# Designing a minibinder for a cubilin CUB domain

An exposed strand poses a chemical problem: a binder must displace water from its backbone, replace those hydrogen bonds, and suit the mixed nonpolar and charged side chains nearby. Here that strand belongs to a CUB domain of the Drosophila melanogaster cubilin homolog.

Target sequence: CGGKLVYPYRAIDFAEQYKNNVECIWEVEATMGYHIGLTFQGRFYIEDSPGCTKDYLLVQQRNETTGNWTDLQRICGRVAPEMINTTSPYLRLIFRSDGDVVADGFLAKFERN

Starting binder, 89 residues: GPKPDDYIFGVGDETFTFDEDSDIDALLDEMEEAFEESDVDLEEWLEDLDDLIRRRASRDSSSSYRRRLLRFLRRLRRRLRRLLRRRRR

A model of the two together, with the target as the first chain:
Amino acid sequence: CGGKLVYPYRAIDFAEQYKNNVECIWEVEATMGYHIGLTFQGRFYIEDSPGCTKDYLLVQQRNETTGNWTDLQRICGRVAPEMINTTSPYLRLIFRSDGDVVADGFLAKFERN
Amino acid sequence: GPKPDDYIFGVGDETFTFDEDSDIDALLDEMEEAFEESDVDLEEWLEDLDDLIRRRASRDSSSSYRRRLLRFLRRLRRRLRRLLRRRRR
Repeated sequence: CGGKLVYPYRAIDFAEQYKNNVECIWEVEATMGYHIGLTFQGRFYIEDSPGCTKDYLLVQQRNETTGNWTDLQRICGRVAPEMINTTSPYLRLIFRSDGDVVADGFLAKFERN
Repeated sequence: GPKPDDYIFGVGDETFTFDEDSDIDALLDEMEEAFEESDVDLEEWLEDLDDLIRRRASRDSSSSYRRRLLRFLRRLRRRLRRLLRRRRR
């Protein structure tokens, strides 16, 4: 799981039933001057917990000036978030599951803005 | 499946992966066929590819993986430019 998705590659279909104790890292990169819009469509279920401290999907962007990754949103549960927009051409998704309770995963799509 | 350092490309409904073990010639042939069978916007694809090549070439690293990646990307660009010229005629 994971990889560097070169735009215009536009989707991640992750798991249908993910496994315990995995970490997947996807990086998405668009052309300079563009931003990335991330949406979730259809399947979305990641083990719910207070503060998403068990299983989660972490959405980050990279600051072009500093090179640092910053968190945009940390997600779990059954309700997909609204569209997440970056302010740079660099987006990273980090999925992590703990040692119990697995769920369905997600279908993510990317658009260049 | 793909690893974090792999590069994943989408052409129409198909995906292609470049990794340390990739056969560049075979991958280029497969991708060119996919481009020929697709209706993707080659001009847009080439703009994105040019930018990717520029960004990867500007880094101060000489790893064998990066050199292979750049060779693959530059050869892909040449093939797509040729395909674009044929479509304009």

All structures and binding effects here are computed and would need experiments to confirm them. Each mutant is compared with the parent sequence, the best design so far. Residues belong to the binder unless labelled as the target's.

## The binder's strands and leading loop

Problem: G10, in the first strand, only grazes target P8 and Y9. What does G10I do?

Solution: It is expected to hurt and is dropped. No reliable bound model emerges, so contacts cannot explain why; isoleucine may be too large here.

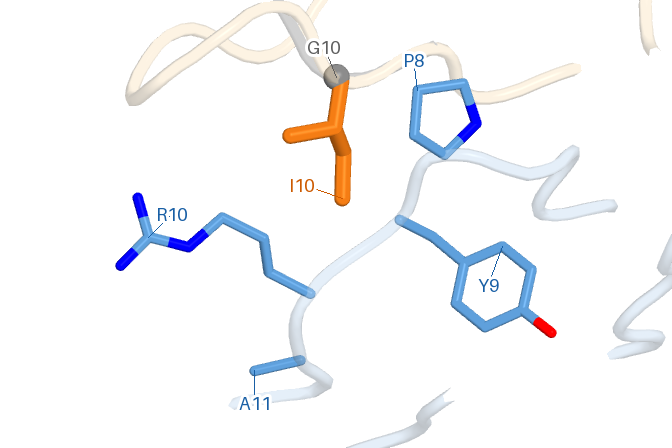
G10I beside target P8, Y9, R10 and A11, with the old residue gray, the new orange and the target blue. In every panel, a dashed line is a polar contact in that particular model; the text follows the consensus of the predictions, so the two can differ.

Problem: Loop residue P4 hydrogen-bonds through its backbone to target K4. In the strands, Y7 contacts target K4 and V6, and T15 meets target Y9. L52, in the second helix, touches target V6. How does P4R+Y7F+T15P+L52F fare?

Solution: Predicted affinity increases, and this becomes the parent sequence. R4 lies against target I25, despite the like charge of target R92 nearby. F7, P15 and F52 touch target K4, Y9 and V6, respectively. Better nonpolar packing may contribute, but no single mutation can take credit.

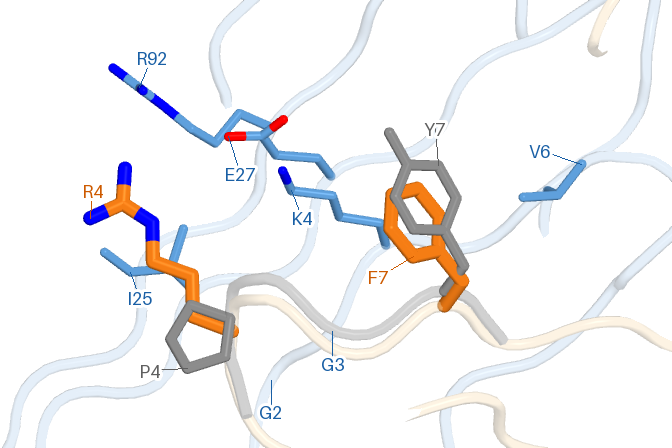
P4R+Y7F near target K4, V6, I25 and R92.

Problem: K3, in the leading loop, shares a backbone hydrogen bond with target G3. What follows from K3V?

Solution: The mutant is inferior by the score and is set aside. V3 contacts target G3, K4, I25 and E27, but the backbone bonds to target G3 and C1 disappear. The added packing apparently cannot repay that loss.

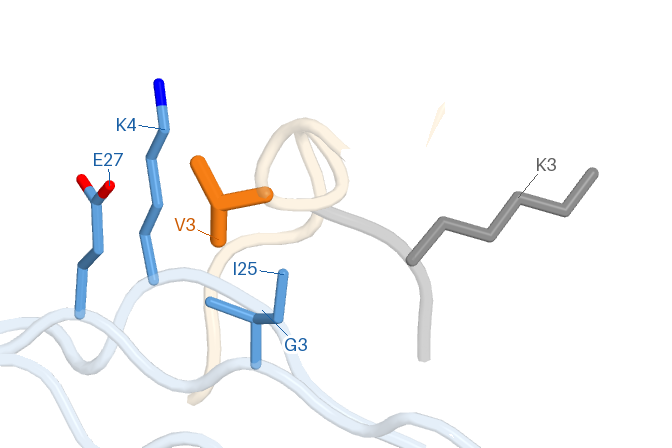
K3V near target G3, K4, I25 and E27, with the old binder overlaid on the new pose.

Problem: Loop residue D6 pairs its backbone with target K4, and strand residue F9 rests on target V6. What about D6S+F9W?

Solution: The pair is predicted to be strongly deleterious and is rejected. No dependable complex is modelled. Tryptophan might crowd the strand, or serine might alter the loop.

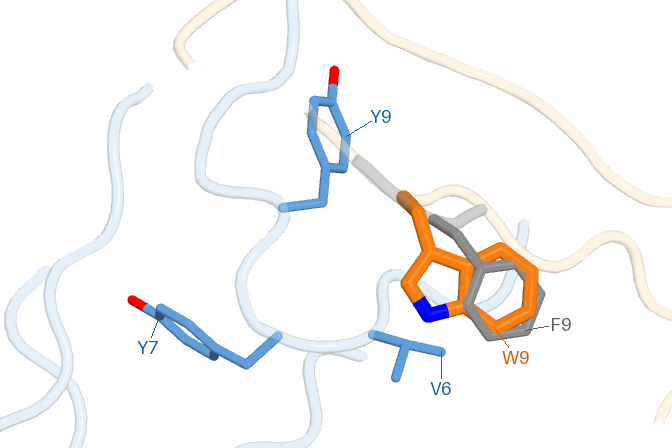
F9W beside target V6, Y7 and Y9.

## The second helix and outlying loops

Problem: In the second helix, W45 lies against target P8, while E47 has no lasting target contact. What is the effect of W45Y+E47R?

Solution: It is expected to help, and both mutations are kept. Y45 still meets target P8, and R47 finds no steady partner. A smaller ring seems sufficient against proline, but the contacts do not explain the gain.

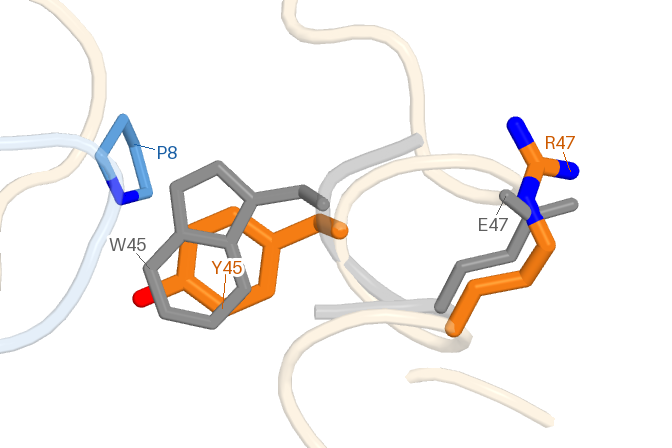
W45Y+E47R with target P8.

Problem: Loop residues D19 and R89 make no persistent contact with the target. How does D19S+R89Q compare?

Solution: It is superior by the score and becomes the parent sequence. Neither new residue engages the target, so the cause is unclear.

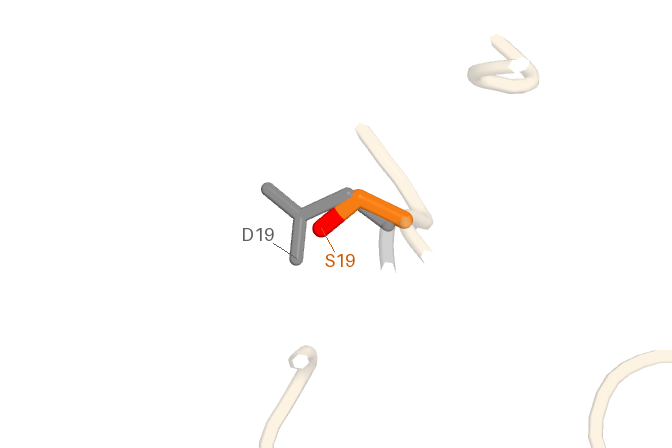
D19S, with no target residue close enough to draw.

Problem: Helix residue D48 touches target Y7, hydrogen-bonds to target T31 and forms a salt bridge with target R112. What does D48E do?

Solution: It is predicted to be about neutral, so D48 stays. E48 retains the packing and salt bridge, while D51 takes over the bond to target T31. Either acid seems to serve.

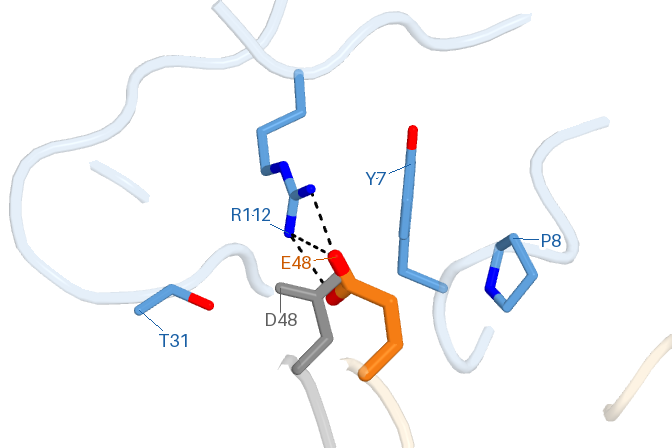
D48E among target Y7, P8, T31 and R112.

## The first strand and neighboring helix

Problem: Strand residue I8 pairs its backbone with target K4 and V6 and sits against target G3 and L5. What happens with I8A?

Solution: Predicted affinity decreases sharply, and I8 stays. A8 keeps the backbone bonds and touches target Y9, but the former packing goes, as do P2's bond to target C1 and F7's contact with target V6. Isoleucine's bulk probably helps seat the whole segment.

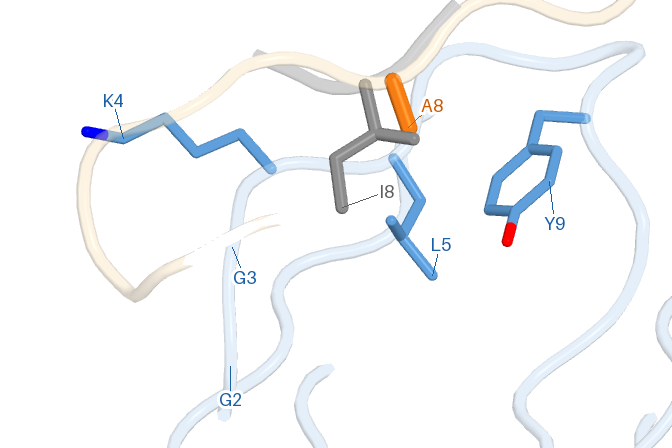
I8A near target G3, K4, L5 and Y9.

Problem: Loop residue P2 bonds to the backbone of target C1. In the strand, F7 contacts target K4 and V6, F9 contacts target V6, and V11 has no steady partner. How does P2F+F7Y+F9E+V11L fare?

Solution: A much weaker binder is expected, and the mutant is dropped. Its placement on the target is uncertain. A charge at position 9 beside nonpolar target V6 is one possible cause among several.

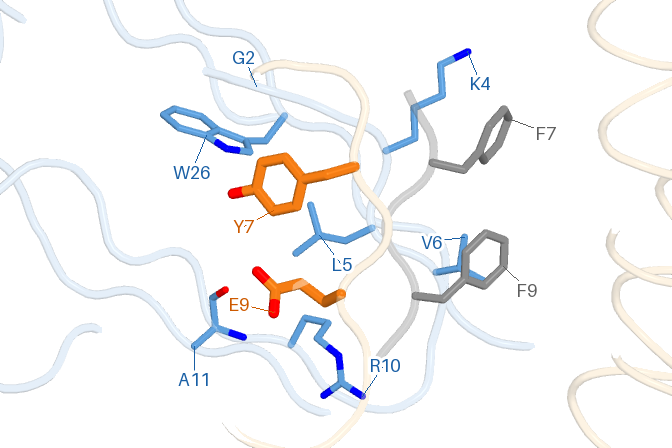
F7Y+F9E overlaid on the earlier pose, near target K4, L5 and V6.

Problem: Along the helix, E44 forms a salt bridge with target R112, Y45 meets target P8, and D51 meets target T31. R55 contacts target M32 and pairs with the charge of target E29. What about E44R+Y45M+D51E+R55A?

Solution: The set is expected to hurt badly and is rejected. No convincing bound arrangement appears. Removing charges that complement the target could be responsible, though no mutation is tested alone.

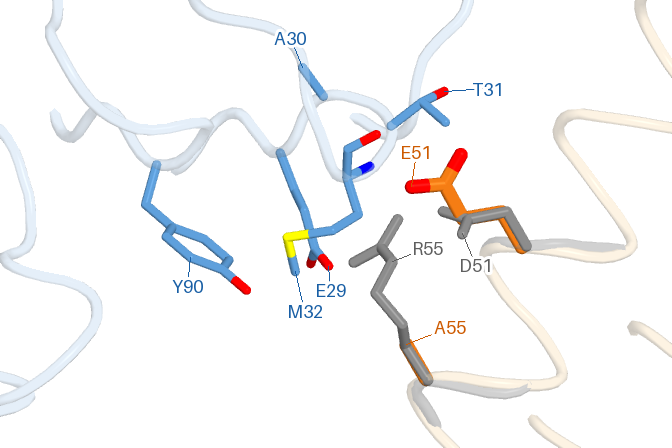
D51E+R55A overlaid on the earlier pose, near target E29, T31, M32 and Y90.

Problem: Strand residue F7 covers target K4 and V6, and helix residue E44 pairs with target R112. What does F7H+E44D do?

Solution: Predicted affinity decreases, so neither is kept. H7 retains the ring's contacts, but D44 loses the salt bridge and K3 loses its bond to target G3. The shorter acid, the more polar ring, or both may be at fault.

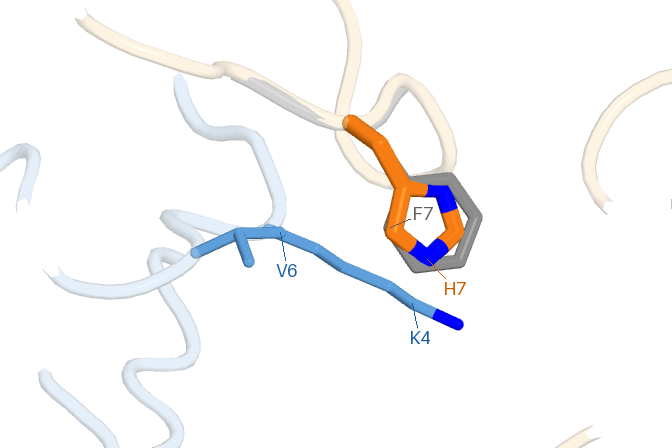
F7H beside target K4 and V6.

Problem: D6 bonds to the backbone of target K4, while V11 lacks a regular target contact. How does D6N+V11T compare?

Solution: It is far inferior by the score and is discarded. N6 keeps the bond, T11 brushes target R10, and D5 and Y45 gain packing against target K4 and Y7, respectively. However, the loop loses its bonds to target C1 and G3 and its contact with target I25, which plausibly outweighs those gains.

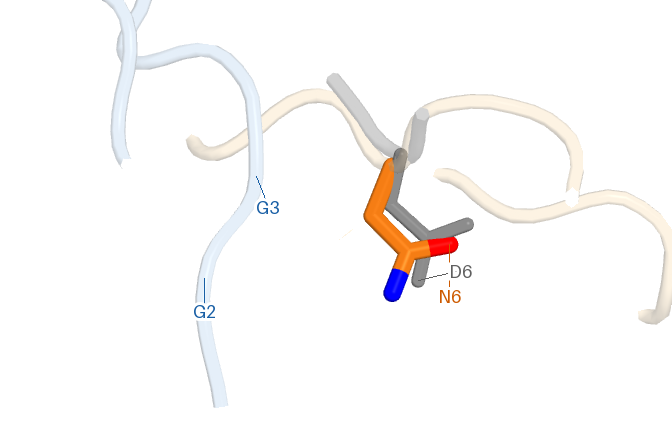
D6N near target G2 and G3.

Problem: V11 has no steady partner, and helix residue F52 contacts target V6 when first introduced. What follows from V11W+F52Y?

Solution: The pair is predicted to be highly deleterious and is dropped. Without a trustworthy complex, the cause stays open: tryptophan's bulk or tyrosine's hydroxyl could each interfere.

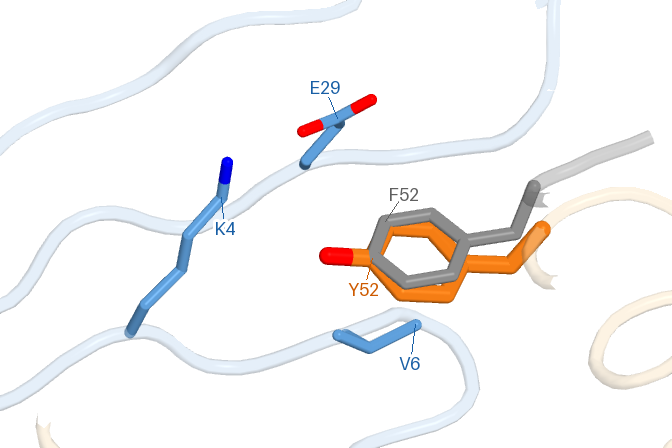
F52Y near target K4, V6 and E29.

## Along the target's exposed strand

Problem: In the current parent sequence, strand residue G10 makes no sustained target contact. What does G10V do?

Solution: It is predicted to be beneficial and is carried forward. V10 rests against target R10, as I8 and P15 now do, perhaps sheltering the arginine's nonpolar stem. Valine may fit where the larger isoleucine does not, although G10I has a different parent sequence.

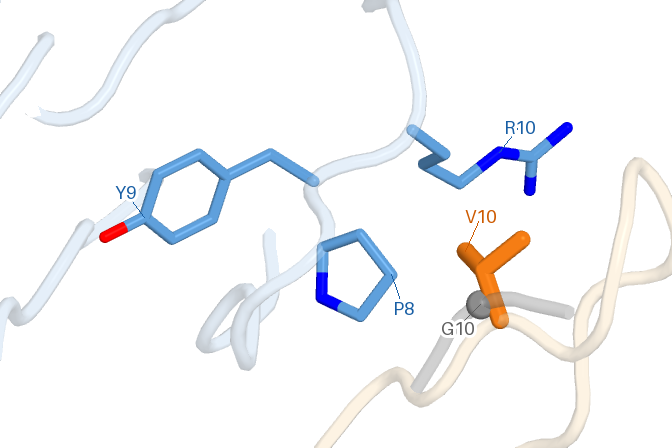
G10V beside target P8, Y9 and R10.

Problem: P2 pairs its backbone with target C1, and F9 lies on target V6. How does P2A+F9D fare?

Solution: Predicted affinity decreases steeply, and the parent sequence stands. The binder cannot be placed reliably. As with F9E, an acid probably suits this nonpolar contact poorly, but both mutants also replace P2.

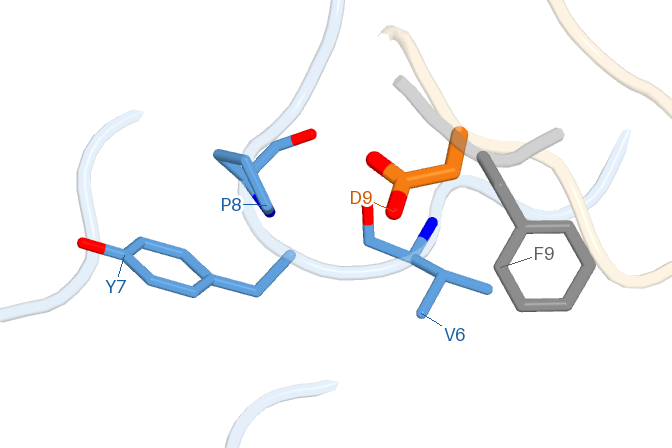
F9D overlaid on the earlier pose, near target V6, Y7 and P8.

Problem: Loop residue R4 touches target I25 near target R92, while helix residue R47 has no steady partner. What about R4P+R47E, which restores two starting residues?

Solution: This is expected to be a far weaker binder, so both arginines stay. P4 only skims the target. K3's bond to target G3, D5's salt bridge with target K4 and I8's contact with target R10 vanish, although I8 gains target L5 and Y9, and V10 gains target P8. R4 may anchor the loop, but the charge reversal at position 47 could also matter.

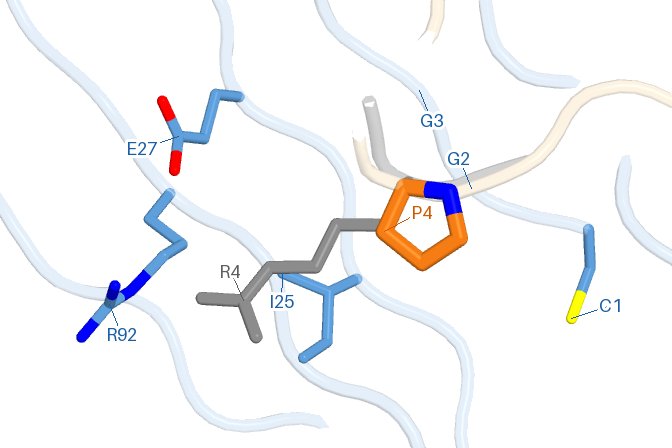
R4P near target C1, G3, I25 and R92.

Problem: The ring of F7 spans target K4 and V6. What is the effect of F7N?

Solution: It is expected to hurt greatly, and F7 stays. No credible bound model results. A small polar amide probably cannot replace a ring lying across valine and lysine's hydrocarbon chain.

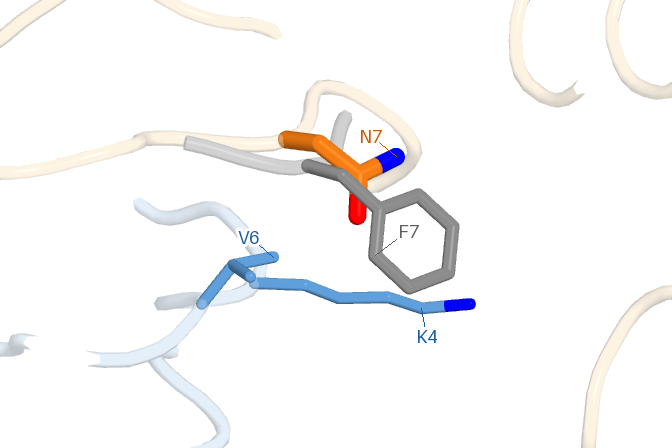
F7N beside target K4 and V6.

## The whole interface

The best design carries P4R+Y7F+G10V+T15P+D19S+W45Y+E47R+L52F+R89Q and is far superior to the start by the score.

Final sequence: GPKRDDFIFVVGDEPFTFSEDSDIDALLDEMEEAFEESDVDLEEYLRDLDDFIRRRASRDSSSSYRRRLLRFLRRLRRRLRRLLRRRRQ

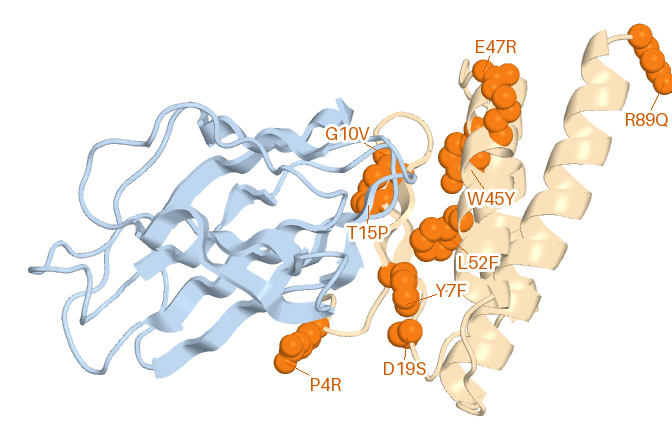
The final complex, with the target pale blue, the binder pale orange and side chains that differ from the start as orange spheres.

The predictions favor backbone pairing from P2, K3, D6 and I8 to target C1, G3, K4 and V6, backed by nonpolar side chains. Single mutations support phenylalanine at position 7, isoleucine at 8 and valine at 10. Combined mutations suggest, less firmly, arginine at 4 and phenylalanine at 9.

On the helix, the models favor an aromatic ring at 45 against target P8, either acid at 48 facing target R112, and arginines at 55 and 56 facing target E29, though position 56 is never varied. They argue against shrinking I8, putting small polar or acidic residues over target V6, stripping the helix of complementary charges, or trading the loop's backbone bonds for extra packing.